The target is an RNA-binding protein from a Flavobacteriaceae bacterium. Its binding site is almost entirely helical, combining hydrophobic side chains with lysines and a glutamate, and the binder was a nanobody of 124 residues.

Target sequence: MSKRKFDIQKLSEVITEFSNQKQINPGLYNVRISEIWKNTMGKNILAYTEKVSLKKDKLYVKIKSSALKEELRFGESKITKLLNENIGSNSIKQIVFY

Starting nanobody: QVQLQESGGGLVQAGGSLRLSCAASGRTSEIQASGWFRQAPGKEREFVAAVVPITGRTYYADSVKGRFTISRDNAKNTVFLQMNSLKPEDTAVYYCAGGETVLGVRDESKYDYWGKGTQVTVSS

In silico complex, binder last:
């Protein structure tokens, strides 16, 4: 009767715990970073975002609009702070827009 | 689903100051740019100022640079336009606008949400 509900709850907690350990599970950590980018920057900027990848302490973001890249580079420091606040740590030291 | 409401308009003598406020309510997370536009009688609506919260960048029409300052209170979802050294040419209905894009913020067609406007009259 409630066996499936119990399993779903436990799986969600396990997945969340693994995604917080970037050293052990970098694939899940990159999914987490991509969701933070989406939720922080909004759907308009996300529509121009091709790729988001965190390598060590640098966030690499591929933006398919040269005009948007220039605007985002202007605010790189502020964006870094905002992303780190949403992550809950100072994991990002620099954003590289390419 | 976004409502914008301006306040702070009125009558002021040339050289005076006014502060306009724009309160946003509803699904305010969709707003990526906040702008002020104005329309004088018999003229087309023109850009005055804008702010993009995610970058912190502000934009001004040349005619108001150094006299007007746009700012934002994130906690209250409120945008302000401080207008100093007002001139009779600043007389217009001032509109608050919200847009979902961070590009082309001087272009009124990029703004999806609009307030009803507040009258600013500068007497000589």
């Amino acid at each position: 009767m409630s066996k499936r509900k119990f399993d779903i709850q436990k799986l969600s907690e396990v997945i969340t715990e693994f995604s917080n350990q970037k050293q052990i599970n970098p694939g899940l950590y990159n999914v987490r970073i991509s969701e933070i980018w989406k939720n922080t920057m909004g759907k308009n900027i996300l529509a121009y975002t091709e790729k988001v990848s965190l390598k060590k302490d640098k966030l690499y973001v591929k933006i398919k609009s040269s005009a948007l890249k220039e605007e985002l580079r202007f605010g790189e420091s502020k964006i870094t702070k905002l992303l780190n606040e949403n992550i809950g740590s100072n994991s990002i030291k620099q954003i590289v827009f390419y | 689903q976004v409502q914008l409401q301006e306040s702070g308009g009125g009558l002021v003598q040339a050289g005076g100051s006014l502060r306009l406020s724009c309160a946003a309510s509803g699904r305010t997370s969709e707003i990526q740019a906040s702008g002020w536009f104005r329309q004088a009688p018999g003229k087309e609506r023109e850009f005055v100022a804008a702010v993009v919260p995610i970058t912190g960048r502000t934009y001004y029409a040349d005619s108001v640079k150094g006299r007007f300052t746009i700012s934002r209170d994130n906690a209250k979802n409120t945008v302000f336009l401080q207008m100093n050294s007002l001139k009779p040419e600043d007389t217009a209905v001032y509109y608050c606008a919200g847009g979902e894009t961070v590009l082309g913020v001087r272009d009124e067609s990029k703004y999806d949400y609009w307030g009803k406007g507040t009258q600013v009259t500068v007497s000589s």

Residues are numbered sequentially along each chain, without an antibody numbering scheme. All structures and outcomes here came from computation, and no affinity was measured.

At the start, the nanobody's CDR2 made most of the contacts. Ile54 lay against target Met41 and Leu82, and Thr55 against Gly75. Arg57 rested on target Phe74 and formed a salt bridge with Glu71, to which Tyr59 hydrogen-bonded. From CDR3, Leu103 touched target Ala67, Leu68 and Glu71.

## Variant 1: position 53

Pro53Gly in CDR2 left the ranking essentially unchanged. The proline had only grazed target Lys78, whereas the glycine made a backbone hydrogen bond to it. Extra loop flexibility may have offset that bond, and the starting design was kept.

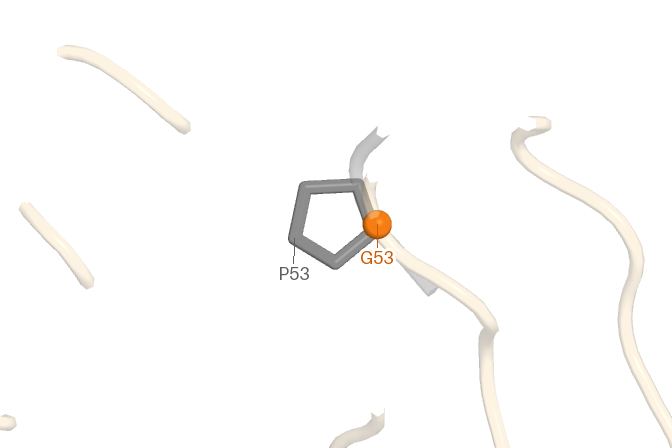
Pro53Gly, with no target residue close enough to draw; close-ups show old side chains in gray, new ones in orange and target residues in blue. These views use one predicted model apiece and draw its polar contacts as dashes; some don't hold up in repeat predictions, and the text doesn't count them.

## Variant 2: positions 30, 54 and 55

Glu30Tyr in CDR1, with Ile54Asp and Thr55Tyr in CDR2, was strongly disfavored by the calculation. No reliable pose emerged. Glu30 had hardly reached target Lys43, so the likelier problems were a carboxylate facing hydrophobic Met41 and Leu82, or a bulky ring against Gly75, though neither was tested alone.

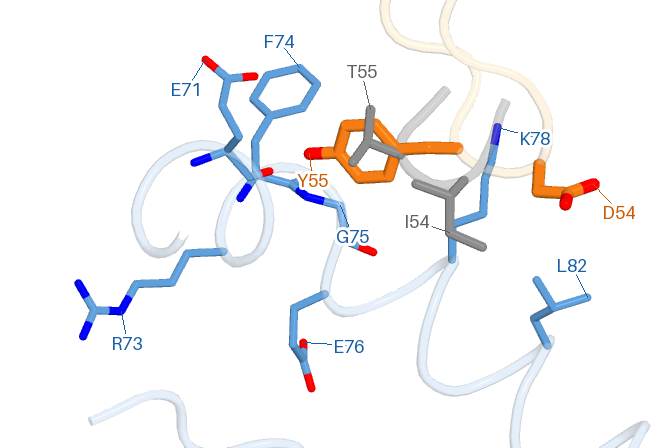
Thr55Tyr and Ile54Asp laid onto the earlier pose, with target residues including Glu71, Gly75 and Leu82.

## Variant 3: position 103

With Leu103Ile in CDR3, predicted affinity stayed about level. Isoleucine kept the contacts with target Ala67 and Leu68 but lost the one with Glu71, suggesting that the hydrophobic packing mattered more. Leucine stayed.

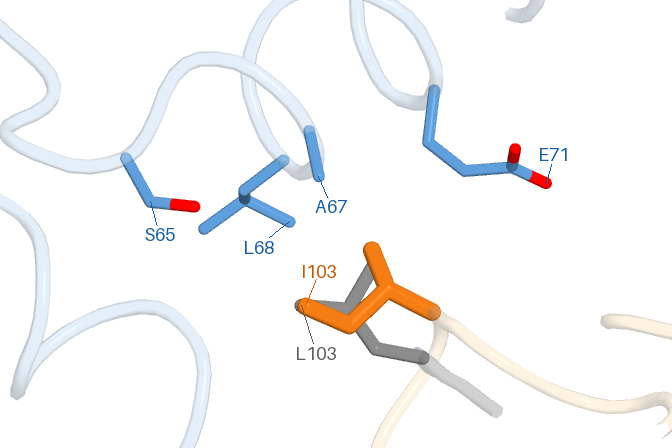
Leu103Ile beside target Ser65, Ala67, Leu68 and Glu71.

## Variant 4: positions 54, 55 and 102

The combination of Ile54Thr, Thr55Val and Val102Ile ranked lower. Its pose was uncertain. It put a smaller, polar residue where isoleucine had met target Met41 and Leu82, removed the hydroxyl near Gly75, and enlarged a CDR3 residue that had just brushed Ile45 and Leu68. Any of these could have contributed.

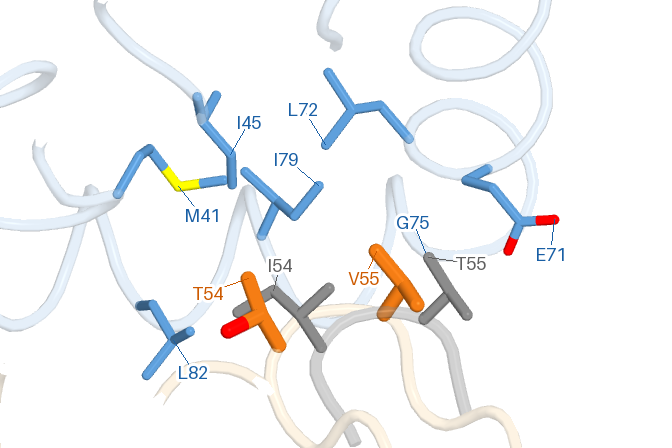
Thr55Val and Ile54Thr among target residues including Met41, Glu71, Gly75 and Leu82.

## Variant 5: position 59

Computed binding went up with Tyr59Lys in CDR2. The tyrosine's hydrogen bond to target Glu71 disappeared and the lysine found no stable partner, but binder Arg57 now packed against Glu71. That packing, or extra positive charge near the glutamate, may explain the gain. This became the best design so far.

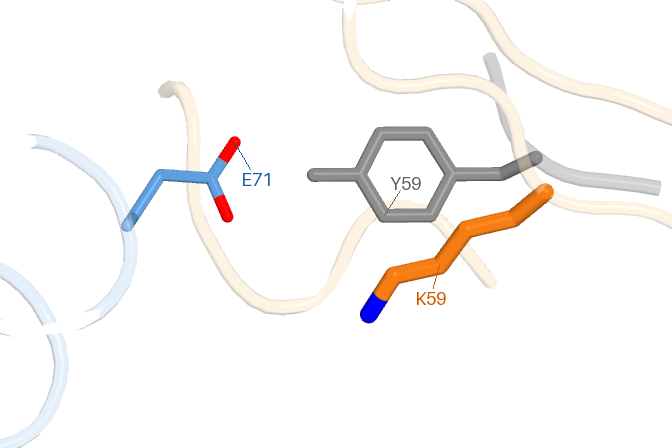
Tyr59Lys and target Glu71.

## Variant 6: positions 52, 56 and 103

Val52Tyr, Gly56Val and Leu103His together ranked far lower. The complex could not be modelled with confidence. Val52 had sat at the edge of target Glu71, and Gly56 near Phe74 and Lys78, so larger residues may have crowded CDR2. Histidine also brought polarity to the Ala67 and Leu68 patch.

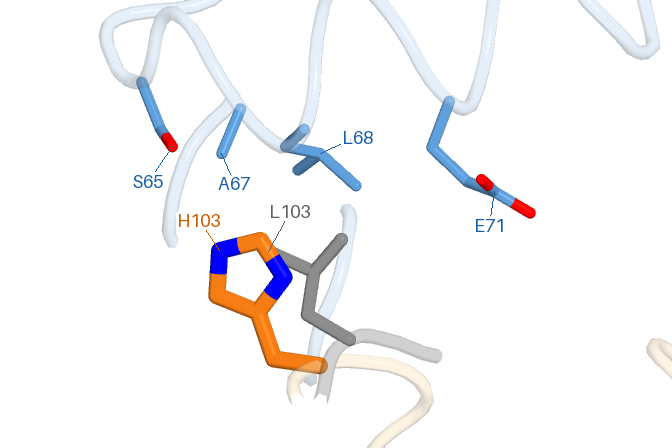
Leu103His laid onto the earlier pose, beside target Ala67, Leu68 and Glu71.

## Variant 7: positions 55, 57 and 100

The modelled interface deteriorated sharply with Thr55Glu, Arg57Lys and Glu100Gln. There was no trustworthy pose to inspect. In the best design so far, Thr55 hydrogen-bonded to target Glu71, Arg57 formed a salt bridge with it, and the backbone of CDR3 Glu100 bonded to Asn44. Placing one glutamate beside another was a plausible, unisolated cause.

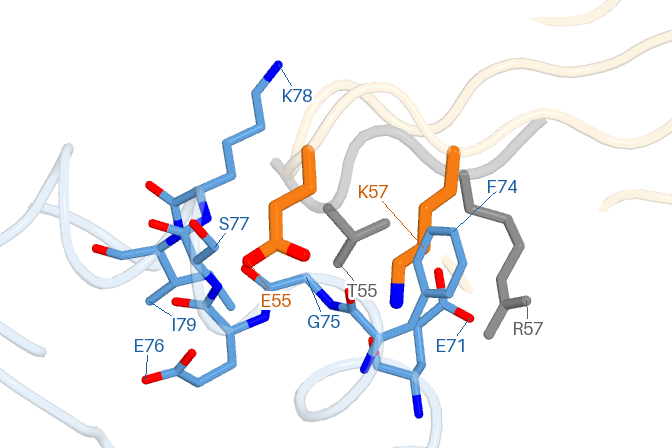
Thr55Glu and Arg57Lys laid onto the earlier pose, near target Glu71, Phe74, Gly75 and Lys78.

## Variant 8: positions 52, 54 and 102

Predicted affinity was much lower for Val52Ile, Ile54Val and Val102Asn. The binder's placement was again unresolved. Shortening residue 54 may have loosened its fit against target Met41 and Leu82, while asparagine put a polar group near Leu68. Their effects could not be separated from that of enlarging residue 52.

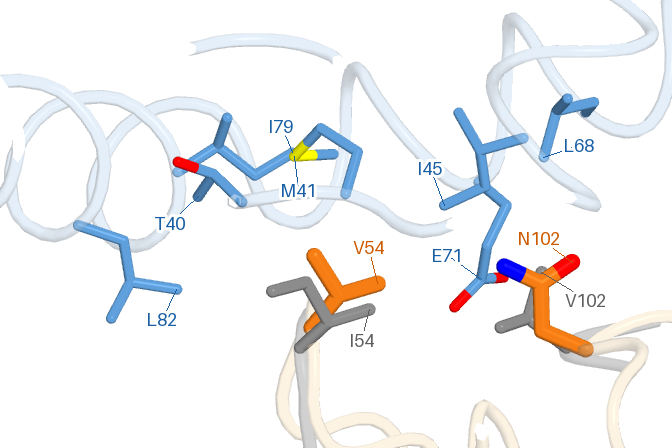
Ile54Val and Val102Asn with target residues including Met41, Ile45, Leu68 and Leu82.

## Variant 9: position 56

Gly56Asp on its own sent computed binding down steeply. The aspartate packed against target Lys78 and formed a salt bridge with it, but Glu71 lost its hydrogen bond from binder Thr55 and its packing with Arg57 and Leu103. The new ion pair apparently came at the expense of the fit around Glu71.

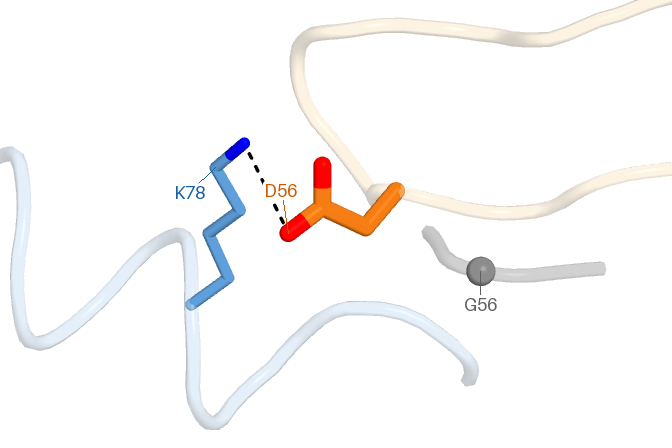
Gly56Asp and target Lys78.

## Variant 10: positions 56, 57 and 58

Gly56Asp, Arg57His and Thr58Leu together were favored by the calculation. Asp56 again paired with target Lys78. His57 replaced the arginine's salt bridge to Glu71 with a hydrogen bond and preserved the packing on Glu71 and Phe74. Residue 58 made no lasting contact before or after, and binder Ile54 lost touch with Leu82.

Since the aspartate alone had been strongly disfavored, one or both of its new neighbors presumably helped the loop accommodate it. All three mutations were carried forward.

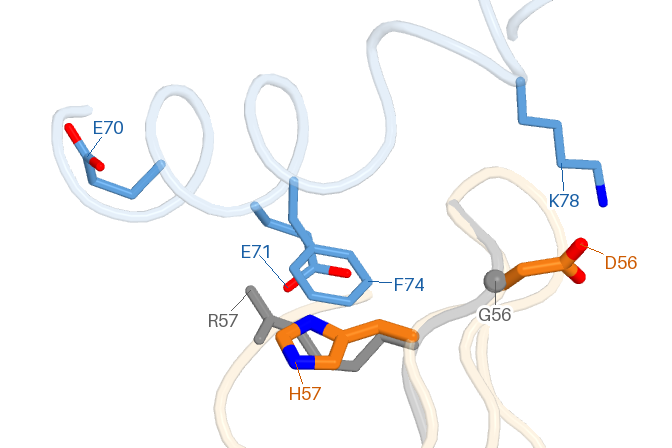
Arg57His and Gly56Asp with target Glu70, Glu71, Phe74 and Lys78.

## Variant 11: position 32

Gln32Asp in CDR1 was heavily disfavored. The glutamine had lightly touched target Met41 and Asn44, while the aspartate made no consistent contact, and binder Pro53 lost a backbone hydrogen bond it had acquired to Lys78. Yet binder Val52 and Lys59 gained contacts with Glu71, and Val102 with Ile45. The contacts did not explain so large a drop.

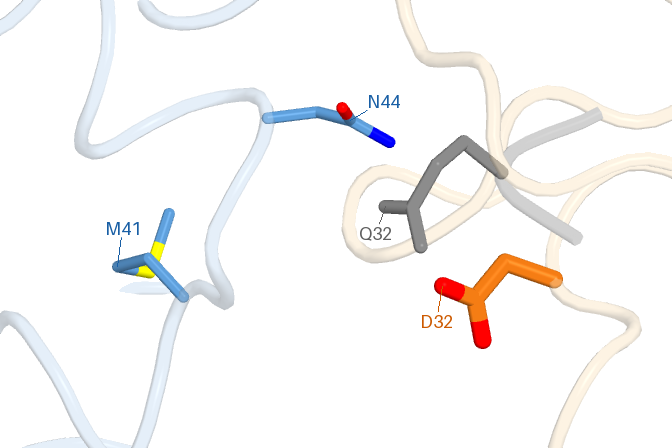
Gln32Asp near target Met41 and Asn44.

## Variant 12: position 53

The modelled interface improved with Pro53Val. The backbone hydrogen bond to target Lys78 persisted, while binder Val52 gained packing on Glu71 and Lys59 a salt bridge to it. Valine may have let CDR2 settle better, although the same two gains had not rescued Gln32Asp. This variant took over as the best design so far.

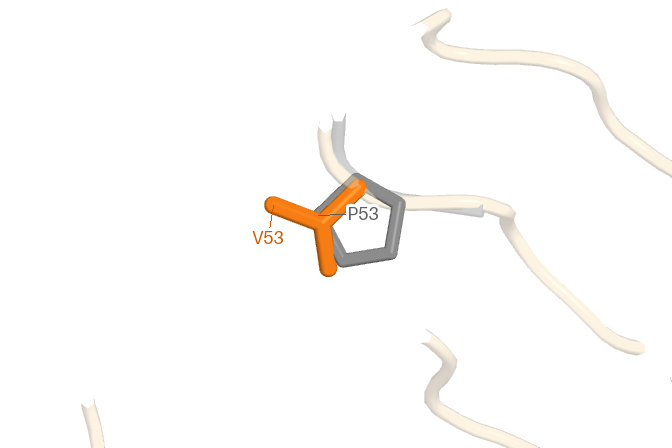
Pro53Val, with no target residue near enough to be drawn.

## Variant 13: position 56

Asp56Ser made no appreciable difference to the ranking. A hydrogen bond to target Lys78 replaced the salt bridge and packing, so a small polar group seemed sufficient in this loop. Aspartate was retained.

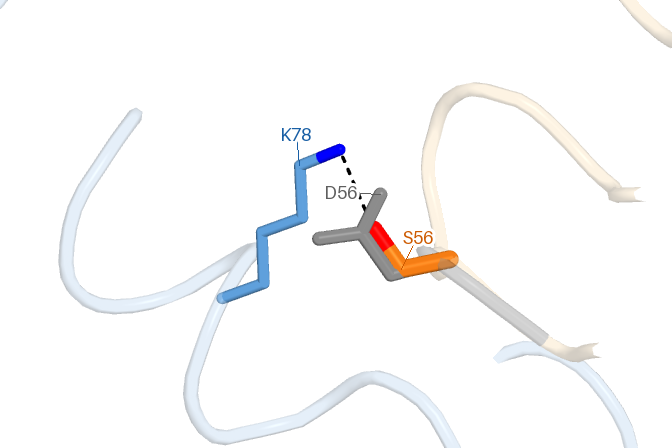
Asp56Ser and target Lys78.

## Variant 14: position 52

Val52Leu lowered predicted affinity. Leucine still lay against target Glu71, but binder Thr55 lost its contact with Leu72. The longer side chain may have nudged the loop off the helix.

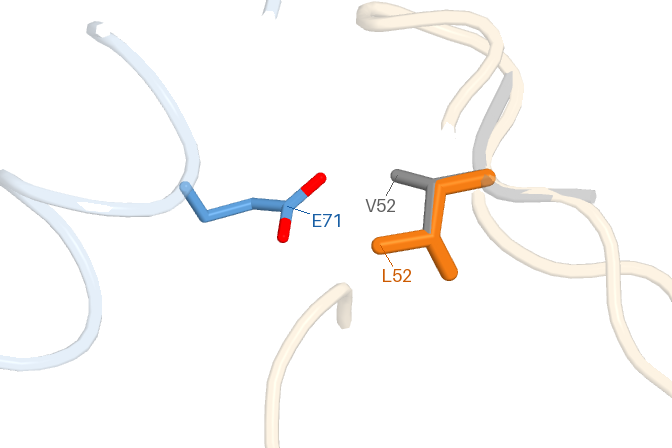
Val52Leu and target Glu71.

## Variant 15: position 56

The calculation disfavored Asp56Phe. The ring packed against target Lys78 but could offer neither aspartate's salt bridge nor serine's hydrogen bond. Binder Lys59 also lost its salt bridge to Glu71, suggesting that the bulk disturbed the rest of CDR2.

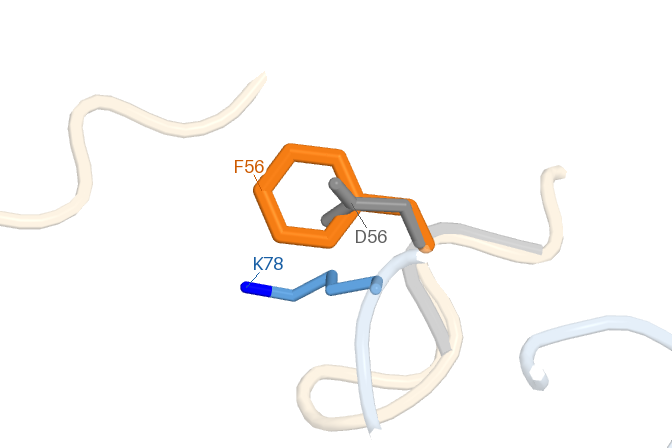
Asp56Phe and target Lys78.

## Variant 16: positions 54, 55 and 103

With Ile54Tyr, Thr55Leu and Leu103Val, computed binding fell a long way. No dependable pose was found. Leucine could not reproduce the threonine's hydrogen bond to target Glu71 and may have been too large beside Leu72 and Gly75. Tyrosine added bulk at Met41, and valine shortened the reach toward Ala67 and Leu68, so the cause remained ambiguous.

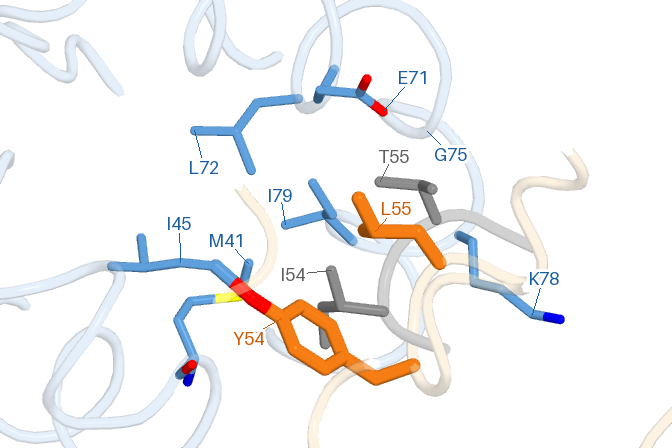
Thr55Leu and Ile54Tyr laid onto the earlier pose, with target residues including Met41, Glu71, Leu72 and Gly75.

## The overall best design

Variant 12 was the best overall, ranking far above the start with a confidently predicted interface. It carried Pro53Val, Gly56Asp, Arg57His, Thr58Leu and Tyr59Lys, all in CDR2.

Final nanobody: QVQLQESGGGLVQAGGSLRLSCAASGRTSEIQASGWFRQAPGKEREFVAAVVVITDHLKYADSVKGRFTISRDNAKNTVFLQMNSLKPEDTAVYYCAGGETVLGVRDESKYDYWGKGTQVTVSS

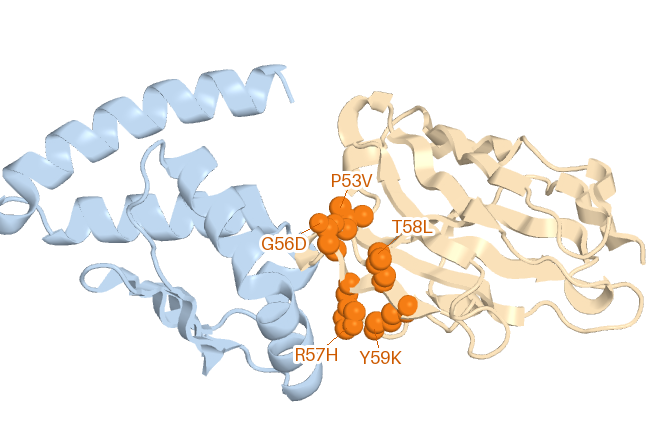
The final complex, with the target in pale blue, the binder in pale orange and side chains that differ from the start as orange spheres.

## What the target wants

The predictions favored a CDR2 gathered around target Glu71, with hydrogen bonds from Thr55 and His57, a salt bridge from Lys59 and compact packing from Val52. His57 also covered Phe74. Target Lys78 was met by the backbone of Val53 and a small polar residue at 56, either aspartate or serine, although framework Arg72 left a like charge nearby.

Aliphatic side chains suited the hydrophobic patches: Ile54 on target Met41, and leucine or isoleucine at 103 on Ala67 and Leu68. The backbone of binder Glu100 added a hydrogen bond to Asn44.

The calculations argued against aspartate at binder position 32, leucine at 52, phenylalanine at 56, and Asp56 without the accompanying changes at 57 and 58. Every variant that altered Ile54 or Thr55 also ranked lower, but always alongside other mutations, so the case for preserving those two was suggestive only.